Q: The target is a chalcone isomerase domain-containing protein from Gammaproteobacteria: MLRLSGLILTLLLATTSSANVTAELNQVGNATLKVMFWTIYDSYLYSKDGVYRGVEPELALRIDYRRNIKRDDLIDRTRKEWRKQGVYAGSSETWLQQLGAIWPDMKRGDQIVLRVNAELASEFFFNGELVGSIVDPIFTQRFLSIWLSEKSSYPDLRDQLVGLS

The starting minibinder is: DKPLTYDEIVELIAKLMNEEFGFDPKGPEDDEKAKMTANKFLKYMKKRGKSPSDVTEEDLEEWMKEASQ

Co-folded model of the target and the binder:
Amino acid sequence: MLRLSGLILTLLLATTSSANVTAELNQVGNATLKVMFWTIYDSYLYSKDGVYRGVEPELALRIDYRRNIKRDDLIDRTRKEWRKQGVYAGSSETWLQQLGAIWPDMKRGDQIVLRVNAELASEFFFNGELVGSIVDPIFTQRFLSIWLSEKSSYPDLRDQLVGLS
Amino acid sequence: DKPLTYDEIVELIAKLMNEEFGFDPKGPEDDEKAKMTANKFLKYMKKRGKSPSDVTEEDLEEWMKEASQ
């Protein structure tokens, strides 16, 4: 009995580390990115009261990866999405360099959370640990636009995330 | 555009997944998913009146962009 309780506690410690970043927030919606027969990630949007009204403090986007993805490929995808939305500009490469210093390679089961703070900065948590931030509110708006804009590459996923379906 | 063999279609699907989504689809599970994707692509092209022996890289690229929704 005591040995079995110890094993259960070990598993709970692993899961509670990830949950603490959004534990006091309410889920707005969730969506799964699937491409063909591959499941790429699960995504979740949180806010203070469970309603999405745009980028505001305590908005949080959580990505649970279902595949290994190299950091540099995440950077390349971010650049492509900004170009597709027509918002790629001179500051974009500085932000991509900052993301490259913050993000590790993702493995299956890894989690990234972006949490918007009171100054509208983006705080990044990797598996529950704060790993960096980008303080420019324009970055926060443009980065979250990849998922939350009506111009998103995956409009059905956007609608699910923001609670419209 | 040059017609593709079945093996070339499967290989190109894995390449396009890597280029578009930044993951390396290696392993038996990924090989099976690439074959399933190739089979779905060829079924789609046959319904549109194009023989499997006549499909091209452009056909696959266009289909993958539309089908990745």
């Amino acid at each position: 009995m005591l040995r079995l309780s110890g094993l259960i506690l070990t598993l709970l410690l692993a899961t509670t580390s990830s949950a603490n970043v959004t534990a006091e927030l309410n889920q707005v919606g969730n969506a799964t990115l699937k491409v063909m027969f591959w499941t790429i990630y699960d995504s979740y949007l949180y806010s203070k009261d469970g309603v999405y009204r745009g980028v505001e403090p305590e908005l949080a986007l959580r990505i649970d990866y279902r595949r290994n993805i190299k950091r540099d490929d995440l950077i390349d995808r971010t650049r492509k999405e900004w170009r597709k939305q027509g918002v790629y500009a001179g500051s974009s490469e500085t932000w991509l360099q900052q993301l490259g210093a913050i993000w590790p390679d993702m493995k299956r089961g890894d989690q990234i959370v972006l949490r918007v703070n009171a100054e509208l900065a983006s705080e990044f948590f990797f598996n529950g640990e704060l790993v960096g931030s980008i303080v420019d509110p324009i970055f926060t708006q443009r980065f979250l636009s990849i998922w939350l804009s009506e111009k998103s590459s995956y409009p059905d996923l956007r609608d699910q995330l923001v609670g419209l379906s | 555009d040059k017609p593709l063999t079945y093996d070339e279609i499967v290989e190109l699907i894995a390449k396009l997944m890597n280029e578009e989504f930044g993951f390396d689809p290696k392993g038996p599970e990924d090989d099976e998913k690439a074959k399933m994707t190739a089979n779905k692509f060829l079924k789609y092209m046959k319904k549109r009146g194009k023989s499997p022996s006549d499909v091209t890289e452009e056909d696959l690229e266009e289909w993958m962009k539309e089908a990745s929704q």

A: All structures and binding changes discussed here are computed predictions, not measurements.

Q: The first mutant pairs F23Y with E29D. The binder's loop residue F23 rests against target W38, I40 and R67, while E29 in helix 2 grazes target R108. Does the pair favour predicted binding or disfavour it?

A: Disfavours it heavily, leaving no reliable bound structure. Tyrosine's added hydroxyl may fit poorly in a largely nonpolar spot, but the two mutations aren't separated. The starting design remains the reference, the best so far, on which each mutant is built.

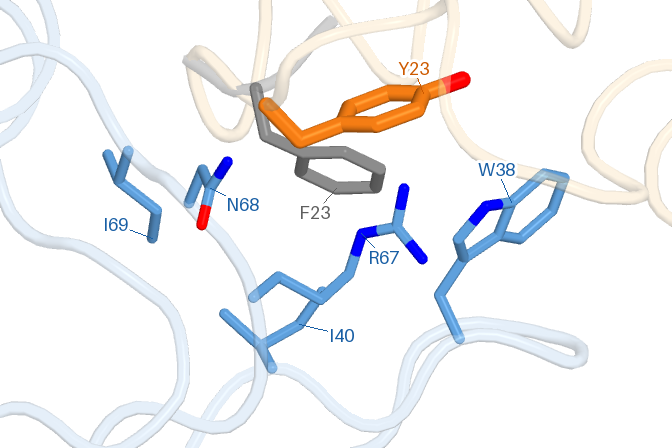
F23Y near target W38, I40 and R67, with the old side chain gray, the new one orange and target residues blue. Here and below, any dashes link polar atoms that lie close in one sampled model; the discussion ignores those that don't recur across predictions.

Q: Binder M17 in helix 1 touches target V35 and W38, and binder A34 in helix 2 meets the same tryptophan. Is M17A with A34F predicted to strengthen or weaken binding?

A: Predicted to weaken it greatly, and the binder's placement becomes uncertain. Alanine may leave a hollow beside the tryptophan, or phenylalanine may crowd it.

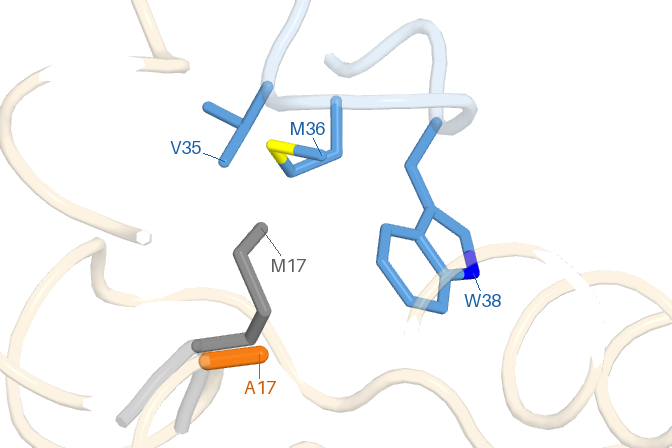
M17A beside target V35, M36 and W38.

Q: In helix 1, the backbone of binder E19 hydrogen-bonds to target K80. Would E19R be expected to lose grip?

A: No, its predicted grip stays about the same, so the reference stands. R19 has no consistent target contact, suggesting that neither that bond nor the negative charge matters much here.

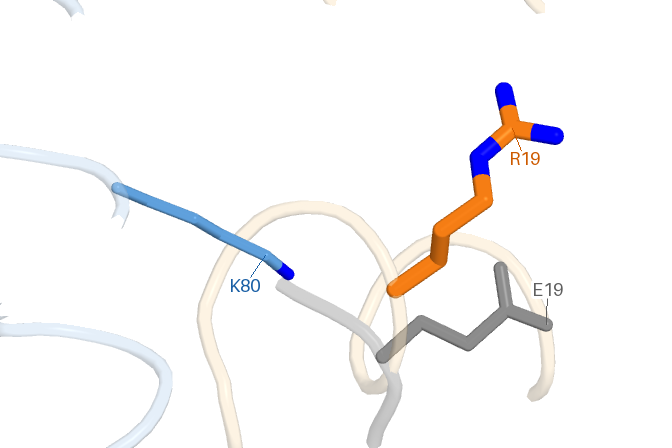
E19R with target K80.

Q: Binder D30 in helix 2 hydrogen-bonds to target W38 and forms a salt bridge with target R67. Does D30Q favour or disfavour binding in the model?

A: Strongly disfavours it, with no dependable complex predicted. Glutamine can hydrogen-bond, but it is longer and neutral, so it probably cannot replace a carboxylate that serves both partners.

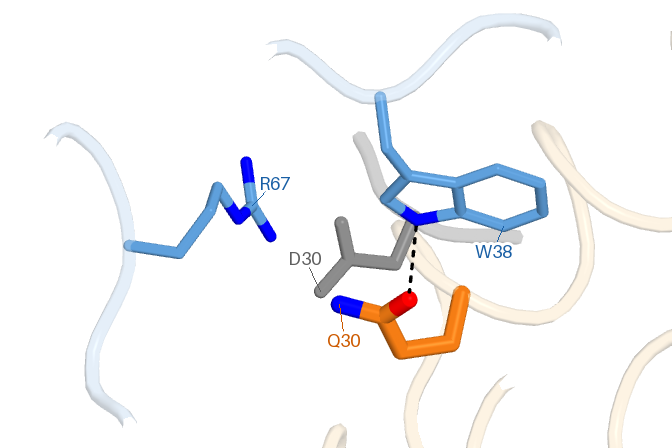
D30Q beside target W38 and R67.

Q: D30E changes that same aspartate, and comes with A67L in helix 3, where the alanine touches target M36. Is this mutant predicted to bind more strongly or more weakly?

A: More weakly, although E30 and L67 keep the old contacts in the model. Binder K33 now approaches the like-charged target R67, and binder T37 reaches target W38. Binder K40 shifts from target F37 to target M36, which binder M64 releases. Either larger side chain could be nudging the interface out of its fit.

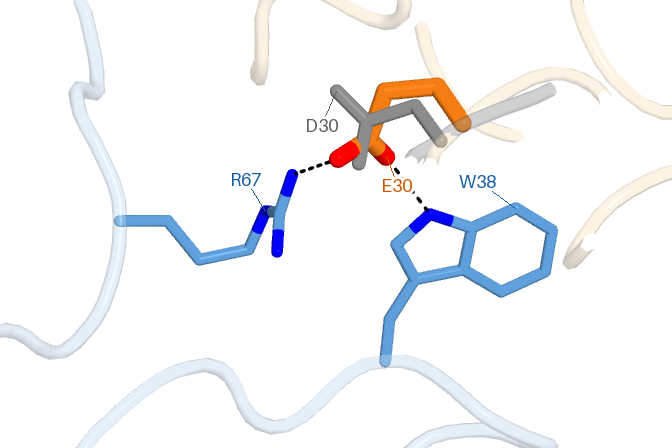
D30E beside target W38 and R67.

Q: In the binder's loop, F23 lies against target W38, I40 and R67, and P25 against that tryptophan. Would F23K with P25E lose grip?

A: Yes, its predicted grip loosens drastically, and no clear binding arrangement emerges. Flexible, charged side chains are probably poor substitutes for two nonpolar rings around a tryptophan.

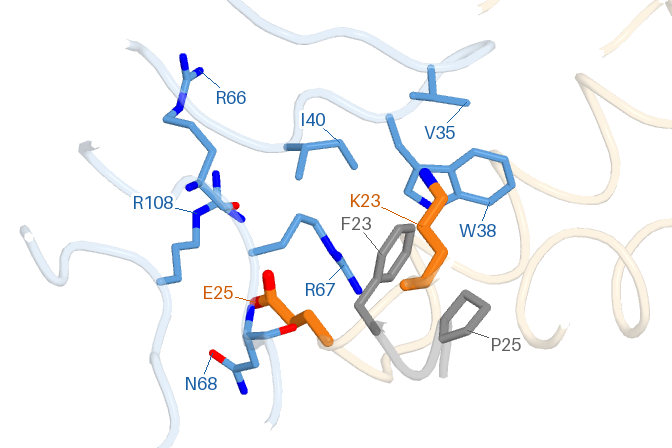
F23K and P25E laid onto the reference's pose, near target W38, I40 and R67.

Q: Does D30S, replacing the binder's link to target W38 and R67, favour or disfavour predicted binding?

A: Disfavours it sharply, and the binder cannot be placed reliably. Both neutral replacements fare very badly, while the mutant carrying glutamate keeps both bonds, which suggests that negative charge matters here.

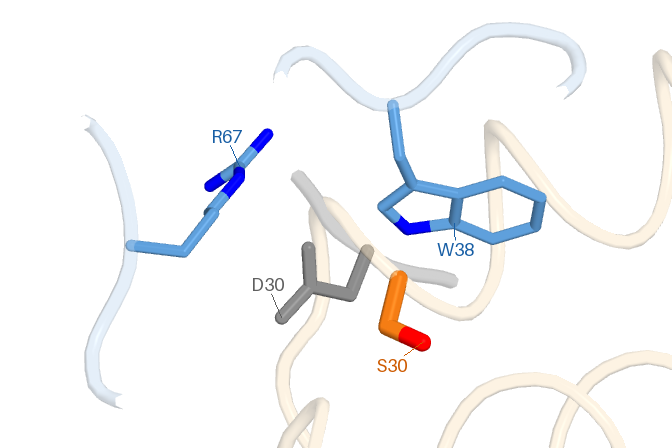
D30S beside target W38 and R67.

Q: Binder E19 has its backbone bond to target K80, and binder M36 in helix 2 leans on target F37. Is E19S with M36Q predicted to strengthen or weaken binding?

A: Predicted to weaken it. Both contacts survive, so they don't explain the drop. Polar glutamine may suit the aromatic ring less well, or serine may destabilise helix 1.

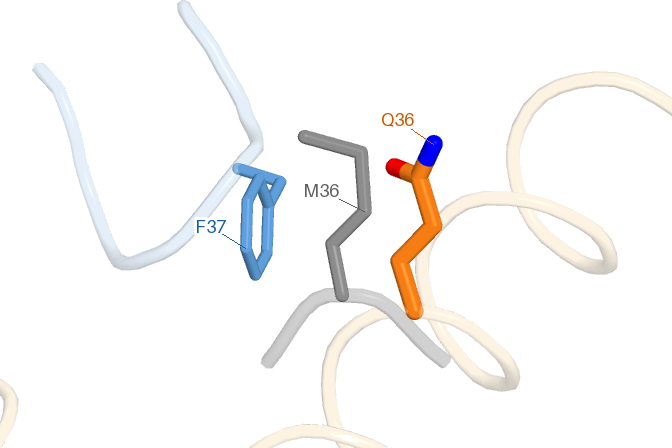
Binder M36Q with target F37.

Q: Binder K33 in helix 2 lies along target F37 and W38, and binder M64 in helix 3 meets target M36. Would K33L with M64F lose grip?

A: No, its computed grip is about the same, and neither mutation is kept. Both new residues retain the old partners. Leucine may simply supply the nonpolar surface that lysine's carbon chain already offers.

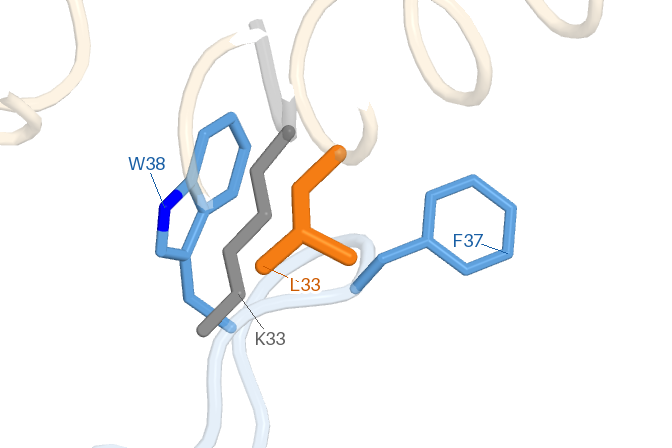
K33L beside target F37 and W38.

Q: In the binder's helix 1, I13 touches target W38, and M17 touches target V35 and W38. Does I13K with M17Y favour or disfavour modelled binding?

A: Disfavours it severely, leaving no trustworthy pose. Lysine may bury a charge beside the tryptophan, or rigid tyrosine may not fit where methionine can bend.

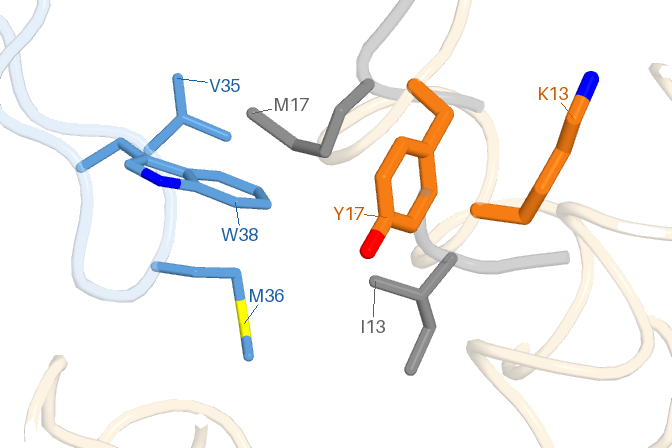
M17Y and I13K near target V35, M36 and W38.

Q: Binder E20 in helix 1 makes a backbone hydrogen bond to target R77, and binder K40 in helix 2 rests on target F37. Is E20L with K40Q predicted to strengthen or weaken binding?

A: Neither; predicted binding stays about the same, and the starting design is still the reference. Both contacts persist. A backbone bond needs no particular side chain, which may explain the tolerance at position 20.

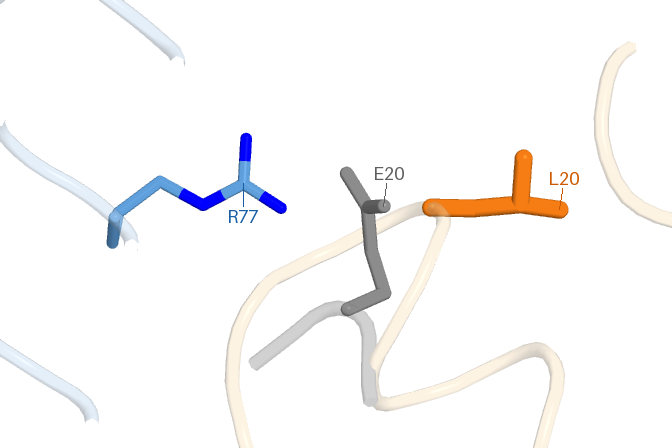
E20L with target R77.

Q: Binder N18 in helix 1 has no consistent contact with the target. Would N18H lose grip?

A: No, its predicted grip tightens greatly, and it becomes the reference. H18 hydrogen-bonds to target D73. Binder D24 also gains a backbone bond to target R67, and binder E29 a salt bridge with target R108. Histidine's longer reach probably supplies an anchor that helps settle the neighbouring loop.

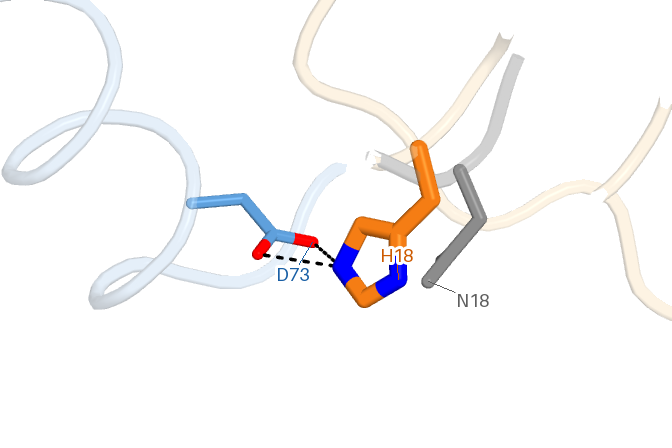
N18H with target D73.

Q: In this reference, binder E19 only brushes target K80, and binder S68 in helix 3 skims target V35, M36 and Y154. Does E19R with S68T favour or disfavour predicted binding?

A: Favours it, and both mutations join the reference. R19 makes a backbone bond to target K80, and T68 sits against target M36, plausibly helped by its extra methyl group. E19R alone makes little difference in the starting design, which points to threonine, though arginine could act differently alongside H18.

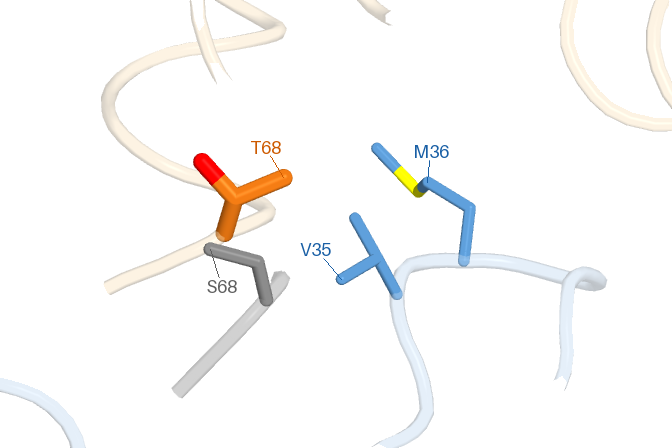
S68T near target V35 and M36.

Q: Binder M17 now touches target V35, M36 and W38, while binder T37 in helix 2 touches target M36 and F37. Is M17W with T37P predicted to strengthen or weaken binding?

A: Predicted to weaken it greatly, with no convincing complex. Tryptophan may be too bulky, and proline, lacking a backbone NH, may disrupt the helix. Either could be enough.

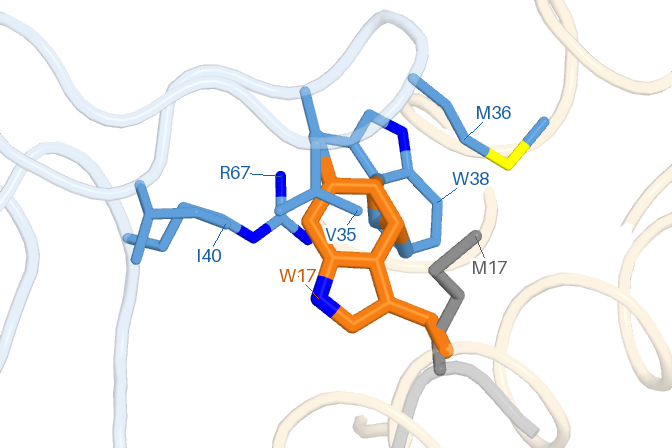
M17W near target V35, M36 and W38.

Q: Binder E20 and the loop residue D24 bond through their backbones to target R77 and R67, respectively. Would E20D with D24E lose grip?

A: No, its modelled grip tightens, making this the reference. Both backbone bonds remain, and E24 lies near the like-charged target D73, which would ordinarily be unfavourable. The contacts don't explain this gain.

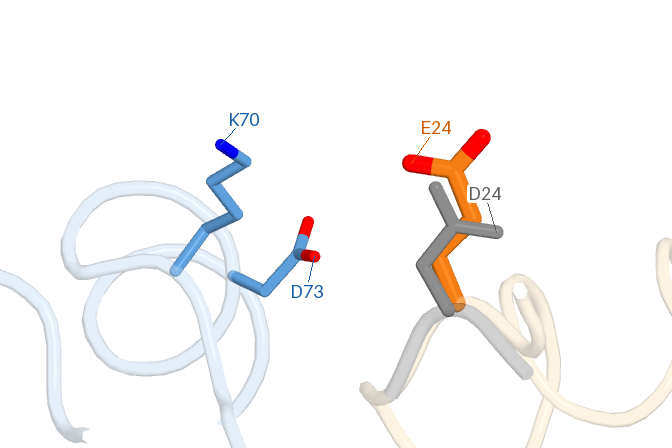
D24E near target K70 and D73.

Q: Binder R19 bonds through its backbone to target K80, and binder F23 still sits against target W38, I40 and R67. Does R19Y with F23I favour or disfavour predicted binding?

A: Disfavours it heavily, even though both positions keep those contacts. Binder T68 gains contact with target V35, but binder M17 leaves target M36, binder H18 no longer nestles against target D73, and binder E24 loses its bond to target R67. Branched isoleucine may reshape the loop, though a role for tyrosine cannot be excluded.

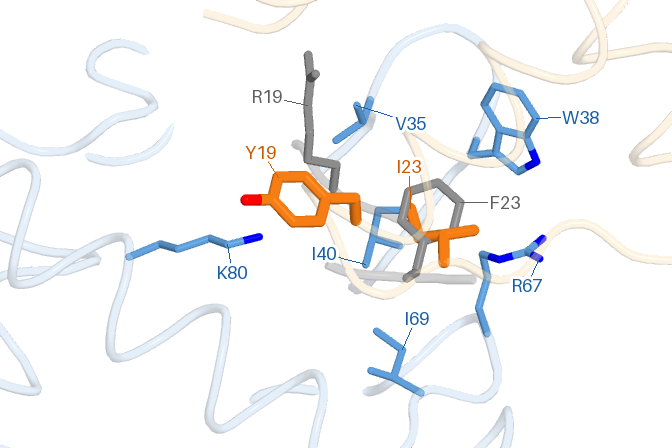
F23I and R19Y with target W38, I40, R67 and K80.

Q: Binder M36 leans on target F37. Is M36P predicted to strengthen or weaken binding?

A: Predicted to weaken it drastically, and the binder has no reliable placement. Proline probably distorts helix 2, which carries several contacts, besides removing the long side chain that reaches the ring.

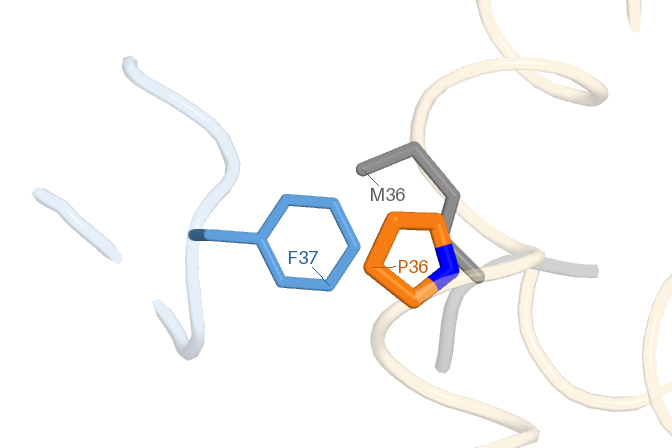
Binder M36P with target F37.

Q: Binder F21 in helix 1 touches target V35. Would F21E lose grip?

A: Yes, its expected grip loosens severely, leaving the bound arrangement uncertain. A carboxylate is costly to remove from water and probably cannot replace a hydrophobic ring against valine.

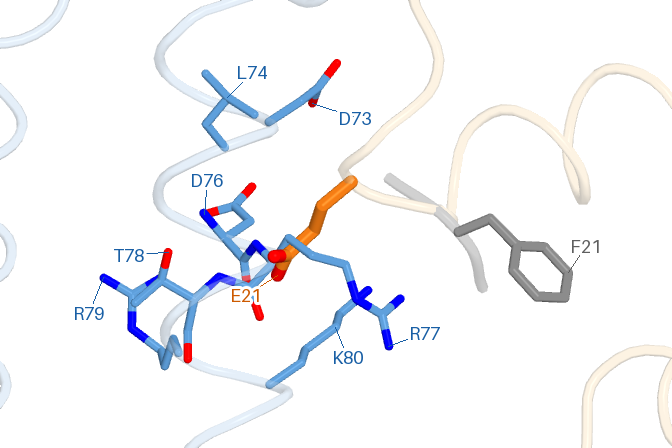
F21E laid onto the reference's pose, near target D73, R77 and K80.

Q: Binder K40 rests on target F37. Does K40R favour or disfavour predicted binding?

A: Neither, it seems, so lysine stays. Arginine meets the same ring, and the two long, positive side chains appear interchangeable here.

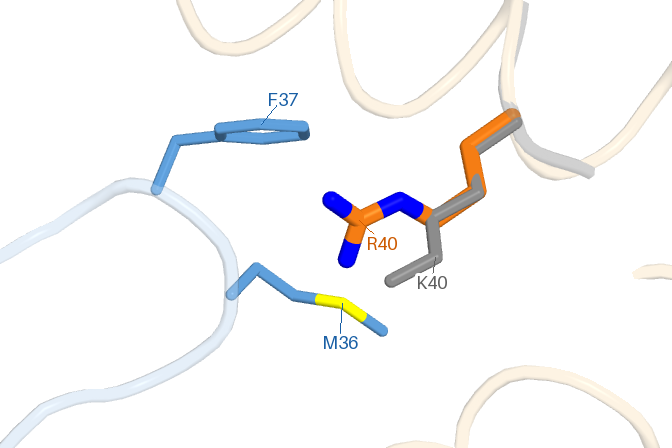
K40R near target M36 and F37.

Q: Which design comes out best overall?

A: The one carrying N18H, E19R, E20D, D24E and S68T. It is predicted to bind far better than the start, with a confidently modelled interface. Its sequence is: DKPLTYDEIVELIAKLMHRDFGFEPKGPEDDEKAKMTANKFLKYMKKRGKSPSDVTEEDLEEWMKEATQ

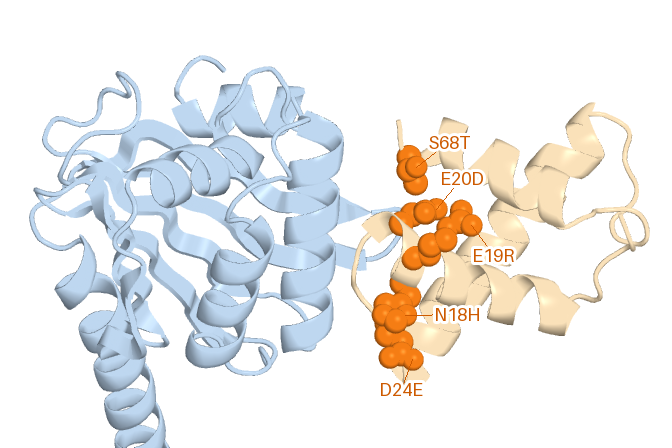
The whole final complex, with the target pale blue, the binder pale orange and side chains that differ from the start as orange spheres.

Q: What does this target want from a binder?

A: The predictions favour a close, largely nonpolar fit around target V35, M36, F37 and W38. Binder M17, F23, P25, K33 and A34 surround the tryptophan, and binder F21 covers the valine. Binder M36, T37 and K40 meet the phenylalanine, while binder W63, A67 and T68 meet the methionine.

Around that patch, they favour polar anchors on the binder: histidine at 18 for target D73, and a carboxylate at 30, probably best as aspartate, for target W38 and R67. Binder positions 19, 20 and 24 bond through the backbone and allow some variation, with arginine, aspartate and glutamate in the best design. Binder positions 33, 40 and 64 appear to accept other sizeable side chains that preserve their contacts.

The predictions argue against neutralising binder position 30, putting an acid at 21 or placing proline in helix 2. Less directly, since the evidence comes from paired mutations, they also discourage replacing binder M17 or F23, or adding bulk or charge to the pocket around target W38.